The target is a BrnT family toxin, with this sequence: MPEFEWDPEKDTANVAKHGVAFEFAKRIFEGPVLSWVDDRVDYGEVREISIGRVDGIVVLVVVHTDRDGRIRIISARPVSQKERQRYEASL

The starting minibinder has this sequence: QSLKEKTEEFLKKIENGEYSNDEIDKKVQEFAEHMSPKERAEFYKKLMKALEKLAEKKEKKKKQ

Predicted structure:
């Protein structure tokens, strides 16, 4: 398993907004993920978007960046239907 | 039957192991489709607790 980190305040806010804890979301990286660079906005750092599934059930989209070889989770939420279709087509 | 009551019934059945993973996935999508953003956040929070309880029951059964 890669190592993970996150801002605890962002984790709390993400649960309030989306119902998804980052401790749960990190688990998408246990199986196949579809990833690409998020170039919609200049964040001042390289951000990636990854879609994956947890426990064969929940499909999530996770925004993350690299911090010294660790995965820093920035946000996570359930996929839209379009995002789900994109993920499933990649498998 | 209200959306809240249907949701609680669904979560209980997950905890009791009454569904396959594919059935849970499909039903989660169906429930979430009819929810506001606030309702959806609460639903996913409860769903993750239900999935944790299901996993705990499966581990206890393996040890018995």
């Amino acid at each position: 398993m890669p190592e993970f980190e996150w801002d605890p305040e962002k984790d709390t806010a993400n649960v309030a907004k989306h119902g998804v804890a980052f401790e749960f979301a990190k688990r998408i990286f246990e199986g196949p993920v579809l990833s690409w660079v998020d170039d919609r906005v200049d964040y001042g750092e390289v951000r990636e978007i990854s879609i994956g599934r947890v426990d064969g059930i929940v499909v999530l989209v996770v925004v993350h960046t690299d911090r010294d070889g660790r995965i820093r989770i920035i946000s996570a939420r359930p996929v839209s239907q379009k995002e789900r279709q994109r993920y499933e087509a990649s498998l | 039957q209200s959306l809240k009551e249907k949701t609680e019934e669904f979560l209980k059945k997950i905890e009791n192991g009454e569904y396959s993973n594919d059935e849970i996935d499909k039903k989660v999508q169906e429930f979430a489709e009819h929810m506001s953003p606030k309702e959806r956040a609460e639903f996913y929070k409860k769903l993750m607790k239900a999935l944790e309880k299901l996993a705990e029951k499966k581990e206890k059964k393996k040890k018995q």

Every structure and outcome here is a computed prediction, and none rests on a measured affinity.

The first design makes the change A55K in helix 3 of the binder and performs on a par with the starting sequence in silico. Neither alanine nor lysine holds a lasting contact with the target. New contacts appear elsewhere, from binder R40, M48 and L51 to target P78, D55 and I57 respectively, but bring no net benefit. The starting sequence remains the baseline, the best design so far, on which each new change is made.

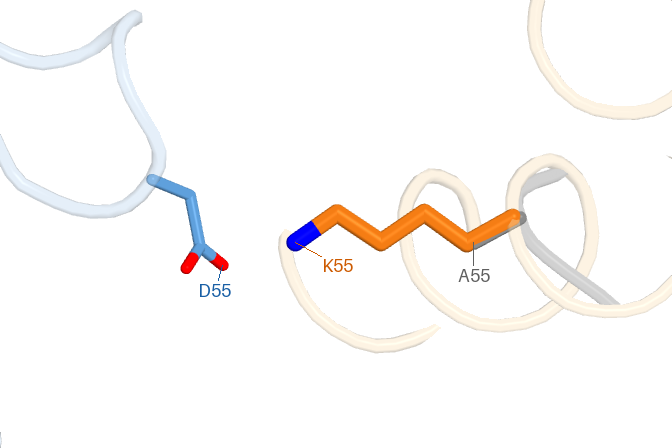
A55K is shown with target D55, the old binder laid onto the new pose, with the old side chain gray, the new one orange and the target residue blue. These views use one predicted model apiece and draw its polar contacts as dashes; the text follows the consensus of the predictions, so the two can differ.

Combining I24V and D25L in helix 2 gives a design that severely underperforms the baseline in silico. Originally both residues lie against target I57, and binder D25 forms salt bridges with target R53 and R84. The variant cannot be placed reliably on the target. Leucine has no charge to offer those arginines, a likely cause, although the shorter valine may contribute.

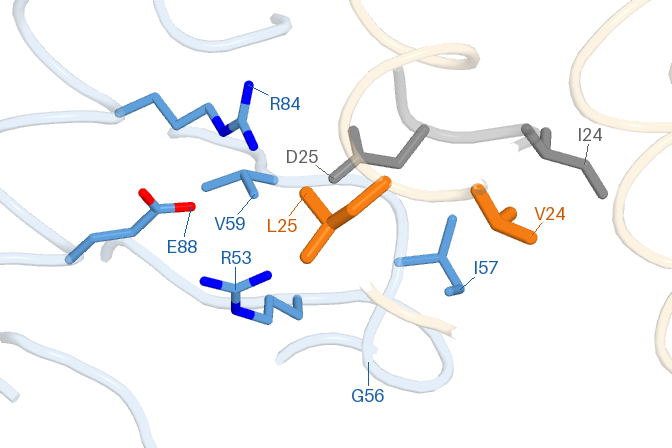
I24V and D25L appear with target R53, G56, I57, V59, R84 and E88.

With P37D and A41Y in helix 3, the design underperforms by a wide margin in silico. In the baseline, binder P37 grazes target K17 and binder A41 rests on target H18. Afterwards no dependable binding arrangement emerges. A tyrosine ring may be too bulky for this close approach, but its effect cannot be separated from that of the new aspartate.

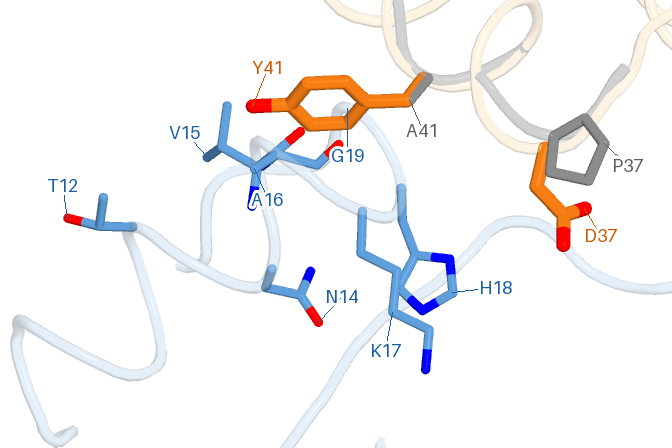
P37D and A41Y are laid onto the earlier design's pose beside target T12 and N14 through G19.

M48A, in helix 3, leaves performance essentially unchanged in silico. The methionine sits against target F24, whereas alanine only brushes target F24, R27 and D55. Meanwhile binder A41 gains a backbone hydrogen bond with target G19, and binder L51 meets target D55. These contacts may offset the lost hydrophobic packing. The baseline keeps its methionine.

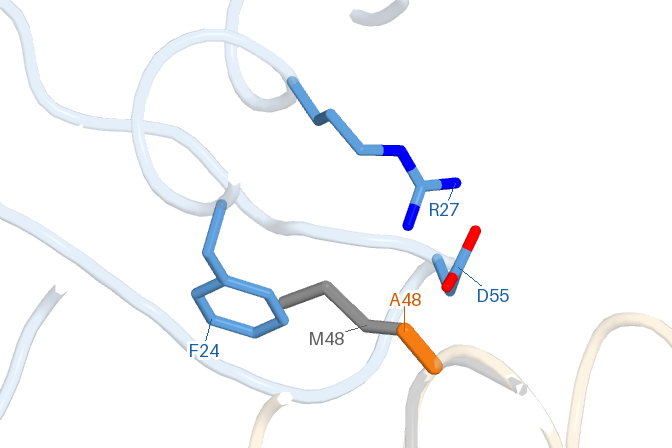
M48A is shown with target F24, R27 and D55, the old binder overlaid on the new pose.

The I24L design underperforms the baseline in silico. Isoleucine and leucine both contact target I57 from helix 2, so the contacts alone do not explain the loss. The two side chains have the same size but branch at different carbons, and isoleucine's shape may simply fit better.

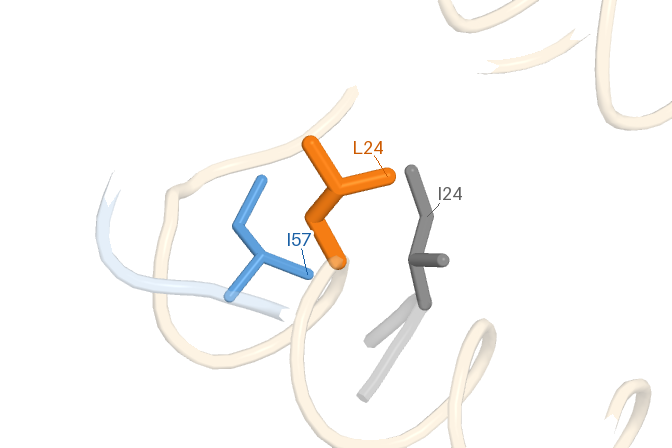
I24L is shown beside target I57.

Q29A, further along helix 2, underperforms heavily in silico. The glutamine both hydrogen-bonds to target R84 and lies against it, while alanine keeps no stable contact. Because this is a single change, the loss can be assigned to binder position 29. Glutamine probably matters for its reach and its amide, whose oxygen can accept a hydrogen bond from arginine.

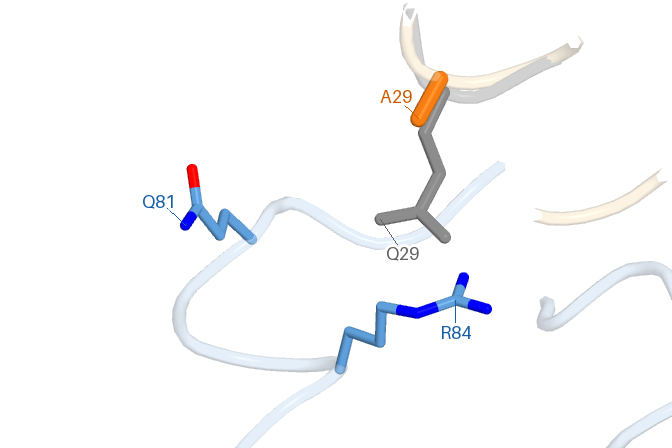
Q29A appears with target Q81 and R84.

Pairing Q29A with M48A yields a design that greatly underperforms in silico. Binder position 29 trades its hydrogen bond to target R84 for a faint touch, and position 48 leaves target F24 and only skims target R27. The single changes help interpret this: M48A alone is tolerated and Q29A alone is very costly, so the missing glutamine is the likely cause.

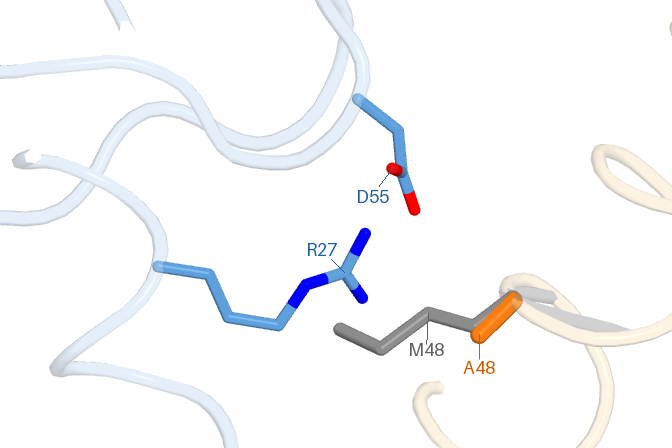
M48A from this pair is drawn with target R27 and D55, the old binder laid onto the new pose.

When helix 3 carries K45S, the design underperforms in silico. The lysine makes only glancing contact with target V15 and G19, and serine loses even that. Gains elsewhere, including a hydrogen bond from binder Q29 to target Q81, do not compensate. Serine favors helices less than lysine does, so the cost may lie partly in the binder's own structure.

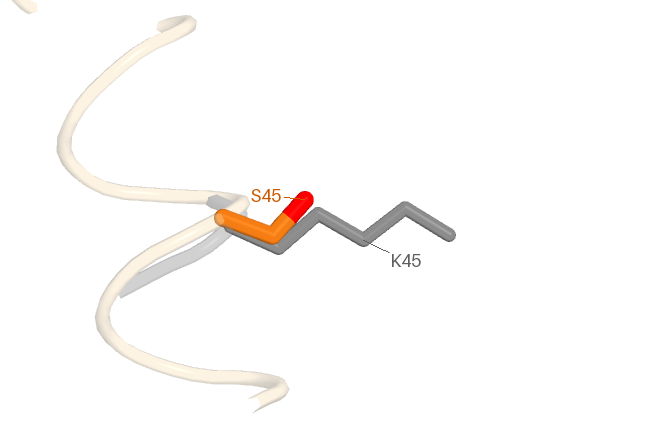
K45S is shown with the old binder laid onto the new pose and no target residue close enough to draw.

A41M roughly matches the baseline in silico. Where alanine meets target H18, methionine reaches target V15 and G19. Binder P37 takes up the contact with target H18, binder R40 meets target P78, and binder Q29 hydrogen-bonds to the backbone of target V79. This helix 3 site seems able to accommodate a larger, flexible side chain without profiting from it, and the change is not kept.

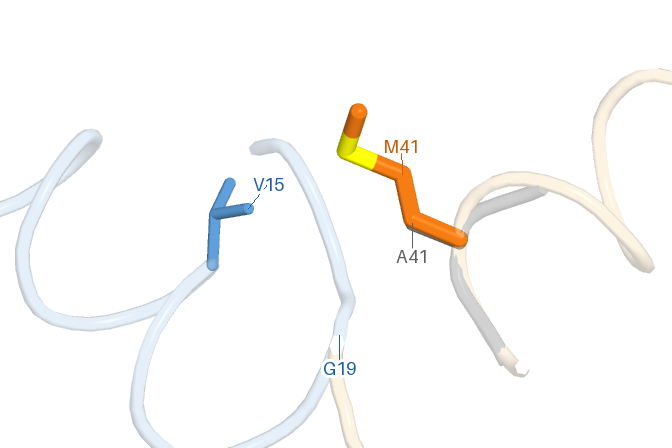
A41M appears with target V15 and G19, the old binder overlaid on the new pose.

K57Y, late in helix 3, outperforms the baseline in silico. Neither lysine nor tyrosine has a persistent contact with the target, so the interface offers no explanation. Removing a charge from this lysine-rich stretch might ease repulsion within the binder, but that is conjecture. K57Y is carried forward in the new baseline.

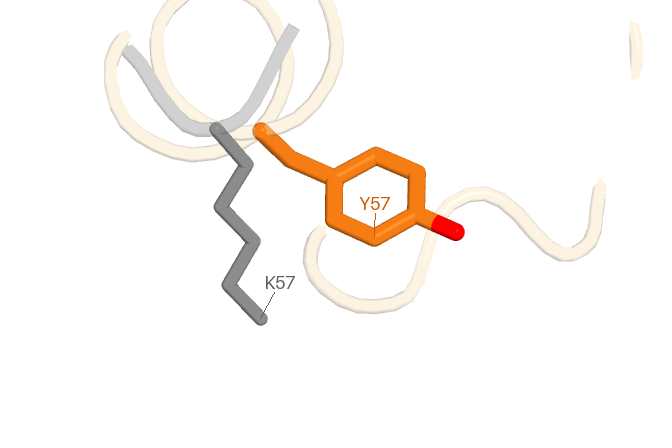
K57Y is shown with no target residue near enough to draw.

Adding P37I and E52D, both in helix 3, produces a design that outperforms this baseline in silico. Isoleucine settles against target K17, which proline only grazed. Binder D52 forms a salt bridge with target R27 where glutamate had no stable partner, though it also approaches the negative charge of target D55.

The binder shifts as well. Its Q29 gains a hydrogen bond to target Q81, its A41 moves from target H18 to G19, and its N21 loses a hydrogen bond to the backbone of target D55. The added packing, the salt bridge and the shift could each contribute, so neither change gets sole credit. Both join K57Y in the baseline.

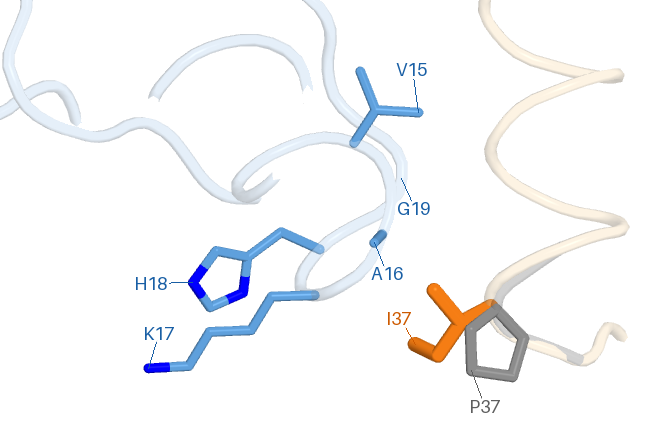
P37I is shown with target V15 through G19, the old binder laid onto the new pose.

The design with Q29L and D52W underperforms drastically in silico. In the baseline, binder Q29 hydrogen-bonds to target Q81 and leans on target R84, while binder D52 pairs with target R27. The variant has no trustworthy placement. Leucine cannot supply that hydrogen bond, nor tryptophan that charge, so the design plausibly loses a polar anchor on each of two helices.

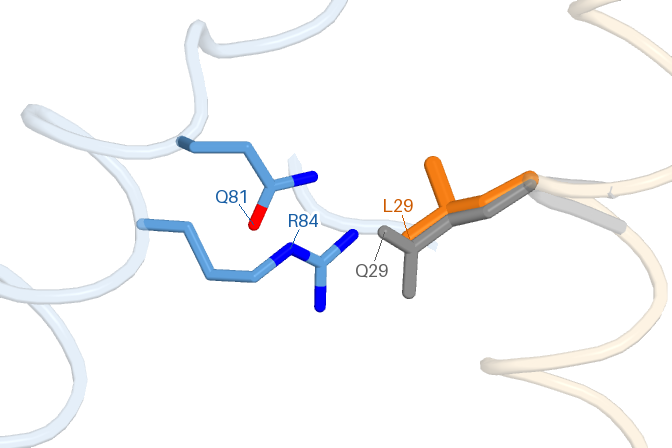
Q29L is laid onto the earlier design's pose with target Q81 and R84.

Y44A and M48I together underperform by a large margin in silico. Before the changes, binder Y44 lies against target V20, F24 and P78, and binder M48 against target E23, F24 and R27. Afterwards the binder sits differently, with its A44 on target W36 and its I48 on target I51 and V79. Since M48A was tolerated earlier, the lost aromatic ring is the stronger suspect, but branched isoleucine could cause trouble that alanine does not.

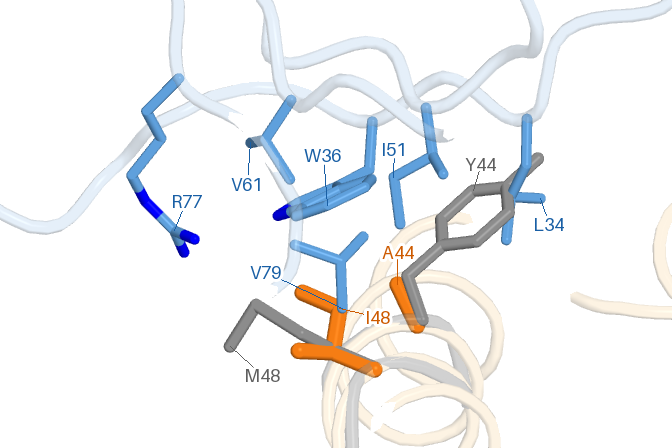
Y44A and M48I appear with target L34, W36, I51, V61, R77 and V79, the old binder laid onto the new pose.

With Q29S and K45R, the design underperforms the baseline in silico. Serine loses the hydrogen bond to target Q81 and scarcely reaches target R84. Neither lysine nor arginine at binder position 45 holds a contact in this comparison. The result fits the idea that position 29 needs length as well as polarity, although an effect of K45R cannot be excluded.

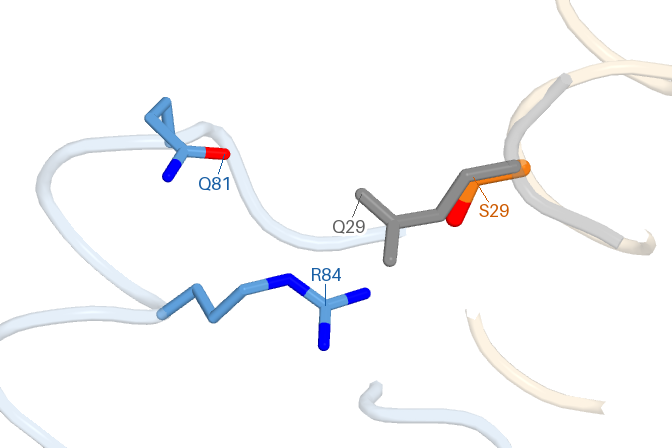
Q29S is drawn with target Q81 and R84.

K26L, in helix 2, makes no appreciable difference in silico. Although it neighbors binder D25, this position engages the target with neither side chain. Successive residues in a helix point about a hundred degrees apart, which may explain how a tolerant site can adjoin a salt bridge. The change is not retained.

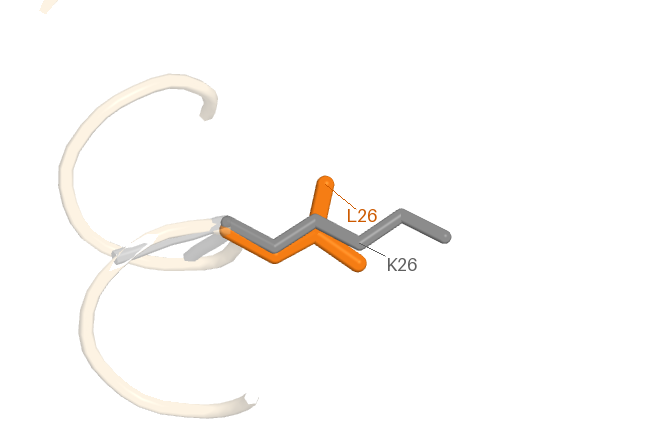
K26L is shown with no target residue within drawing range.

The combination of Q29R and Y44F strongly underperforms in silico. Arginine still lies against target R84, but it brings two positive charges together and loses the hydrogen bond to target Q81. Phenylalanine keeps target P78 while exchanging target V20 and F24 for G19, and binder A41, M48 and L51 also lose contacts. Charge repulsion is a plausible cause, though the missing tyrosine hydroxyl may matter too.

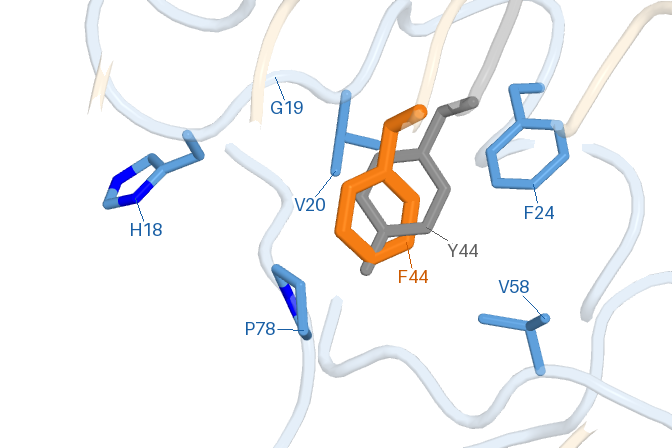
Y44F appears with target H18, G19, V20, F24, V58 and P78.

K49I comes out level with the baseline in silico. This helix 3 position has no lasting contact with the target before or after, so the added hydrophobic surface apparently finds nothing to cover. The lysine stays.

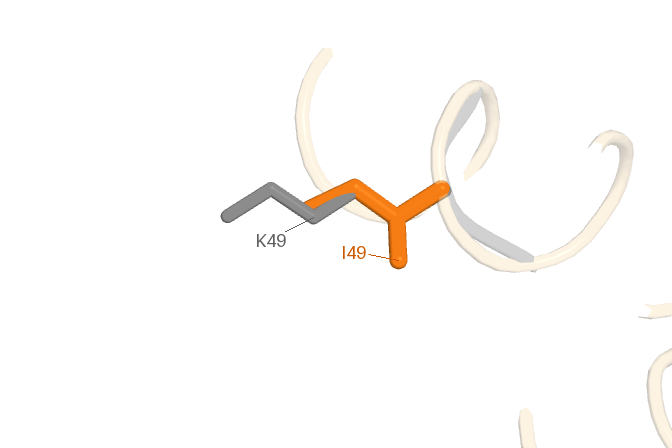
K49I is shown with no target residue close enough to include.

A55K together with K58R, both in helix 3, outperforms the baseline in silico. Unlike alanine, binder K55 reaches target D55 and forms a salt bridge with it, despite the nearby positive charge of target R27. Binder position 58 makes no stable contact with either side chain. Other contacts rearrange, with binder A41 returning to target H18 and binder K45 meeting target V15.

Recall that A55K alone made no difference in the starting design. The intervening shift, or the presence of binder D52 near target D55, may now make the lysine useful, but K58R is never tested alone and may also contribute. Both changes enter the baseline.

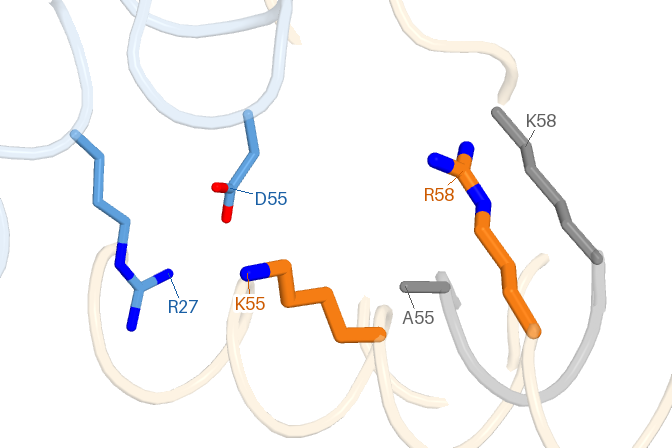
A55K and K58R are shown with target R27 and D55.

Y44I with L51W underperforms sharply in silico. In the baseline, binder Y44 rests on target G19 and P78, while binder L51 lightly touches target V54, D55, I57 and V58. No reliable complex is predicted for the variant. Isoleucine may be a poor substitute for a flat ring, tryptophan may crowd its neighbors, or both. Neither change is kept.

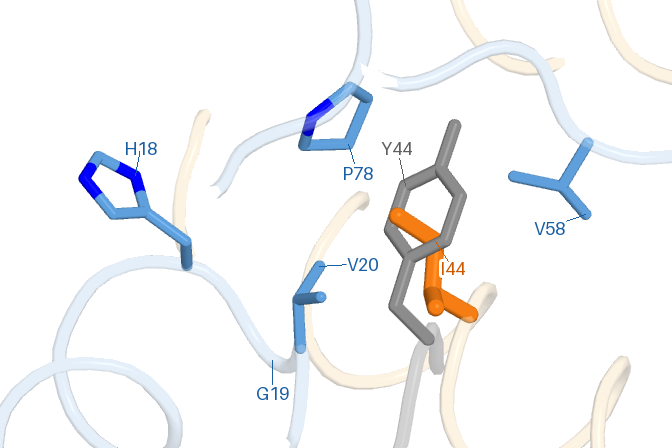
Y44I is drawn with target H18, G19, V20, V58 and P78.

The best design overall carries P37I, E52D, A55K, K57Y and K58R. It far outperforms the start in silico, and its interface is predicted with confidence.

Its sequence is: QSLKEKTEEFLKKIENGEYSNDEIDKKVQEFAEHMSIKERAEFYKKLMKALDKLKEYREKKKKQ

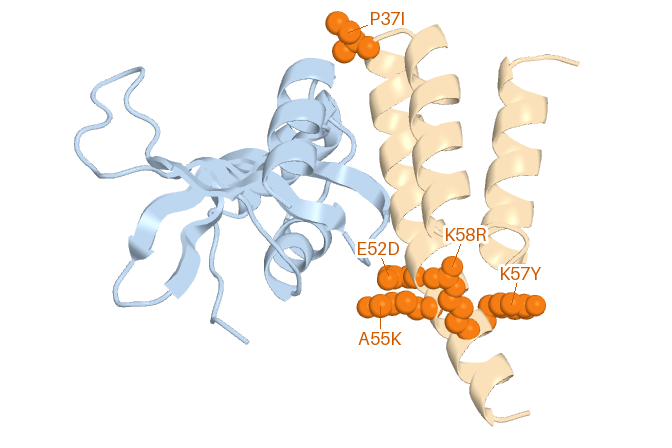
The whole final complex shows the target in pale blue, the binder in pale orange and the side chains that differ from the start as orange spheres.

Against this target, the predictions favor a binder that surrounds hydrophobic packing with well-placed polar groups. On helix 2, binder N21 and I24 cover target I57, with isoleucine preferred to leucine at position 24. An acidic side chain at binder position 25 pairs with target R53 and R84, and glutamine at binder position 29 hydrogen-bonds to target Q81 and R84. That glutamine has the clearest support, since every design replacing it underperforms in silico.

On helix 3, the predictions favor keeping binder Y44 against target G19 and P78, though it is only ever changed alongside another residue. Binder position 41 accepts alanine or methionine, and position 45 prefers lysine to serine. Binder L47 and M48 cover the hydrophobic patch at target V58 and F24, although position 48 tolerates alanine in the starting design. Further along, acidic D52 and basic K55 on the binder complement target R27 and D55. These arrive together with binder I37 and R58 respectively, so their separate worth is unknown, and binder Y57 helps for reasons the contacts do not reveal.

The predictions disfavor shortening binder Q29, and they disfavor the paired changes that put a positive charge beside target R84, replace salt-bridging acids with hydrophobic residues, or bring bulky rings to binder positions 41 or 51. Hydrophobic side chains at binder positions 26 and 49, which do not engage the target, bring no predicted gain.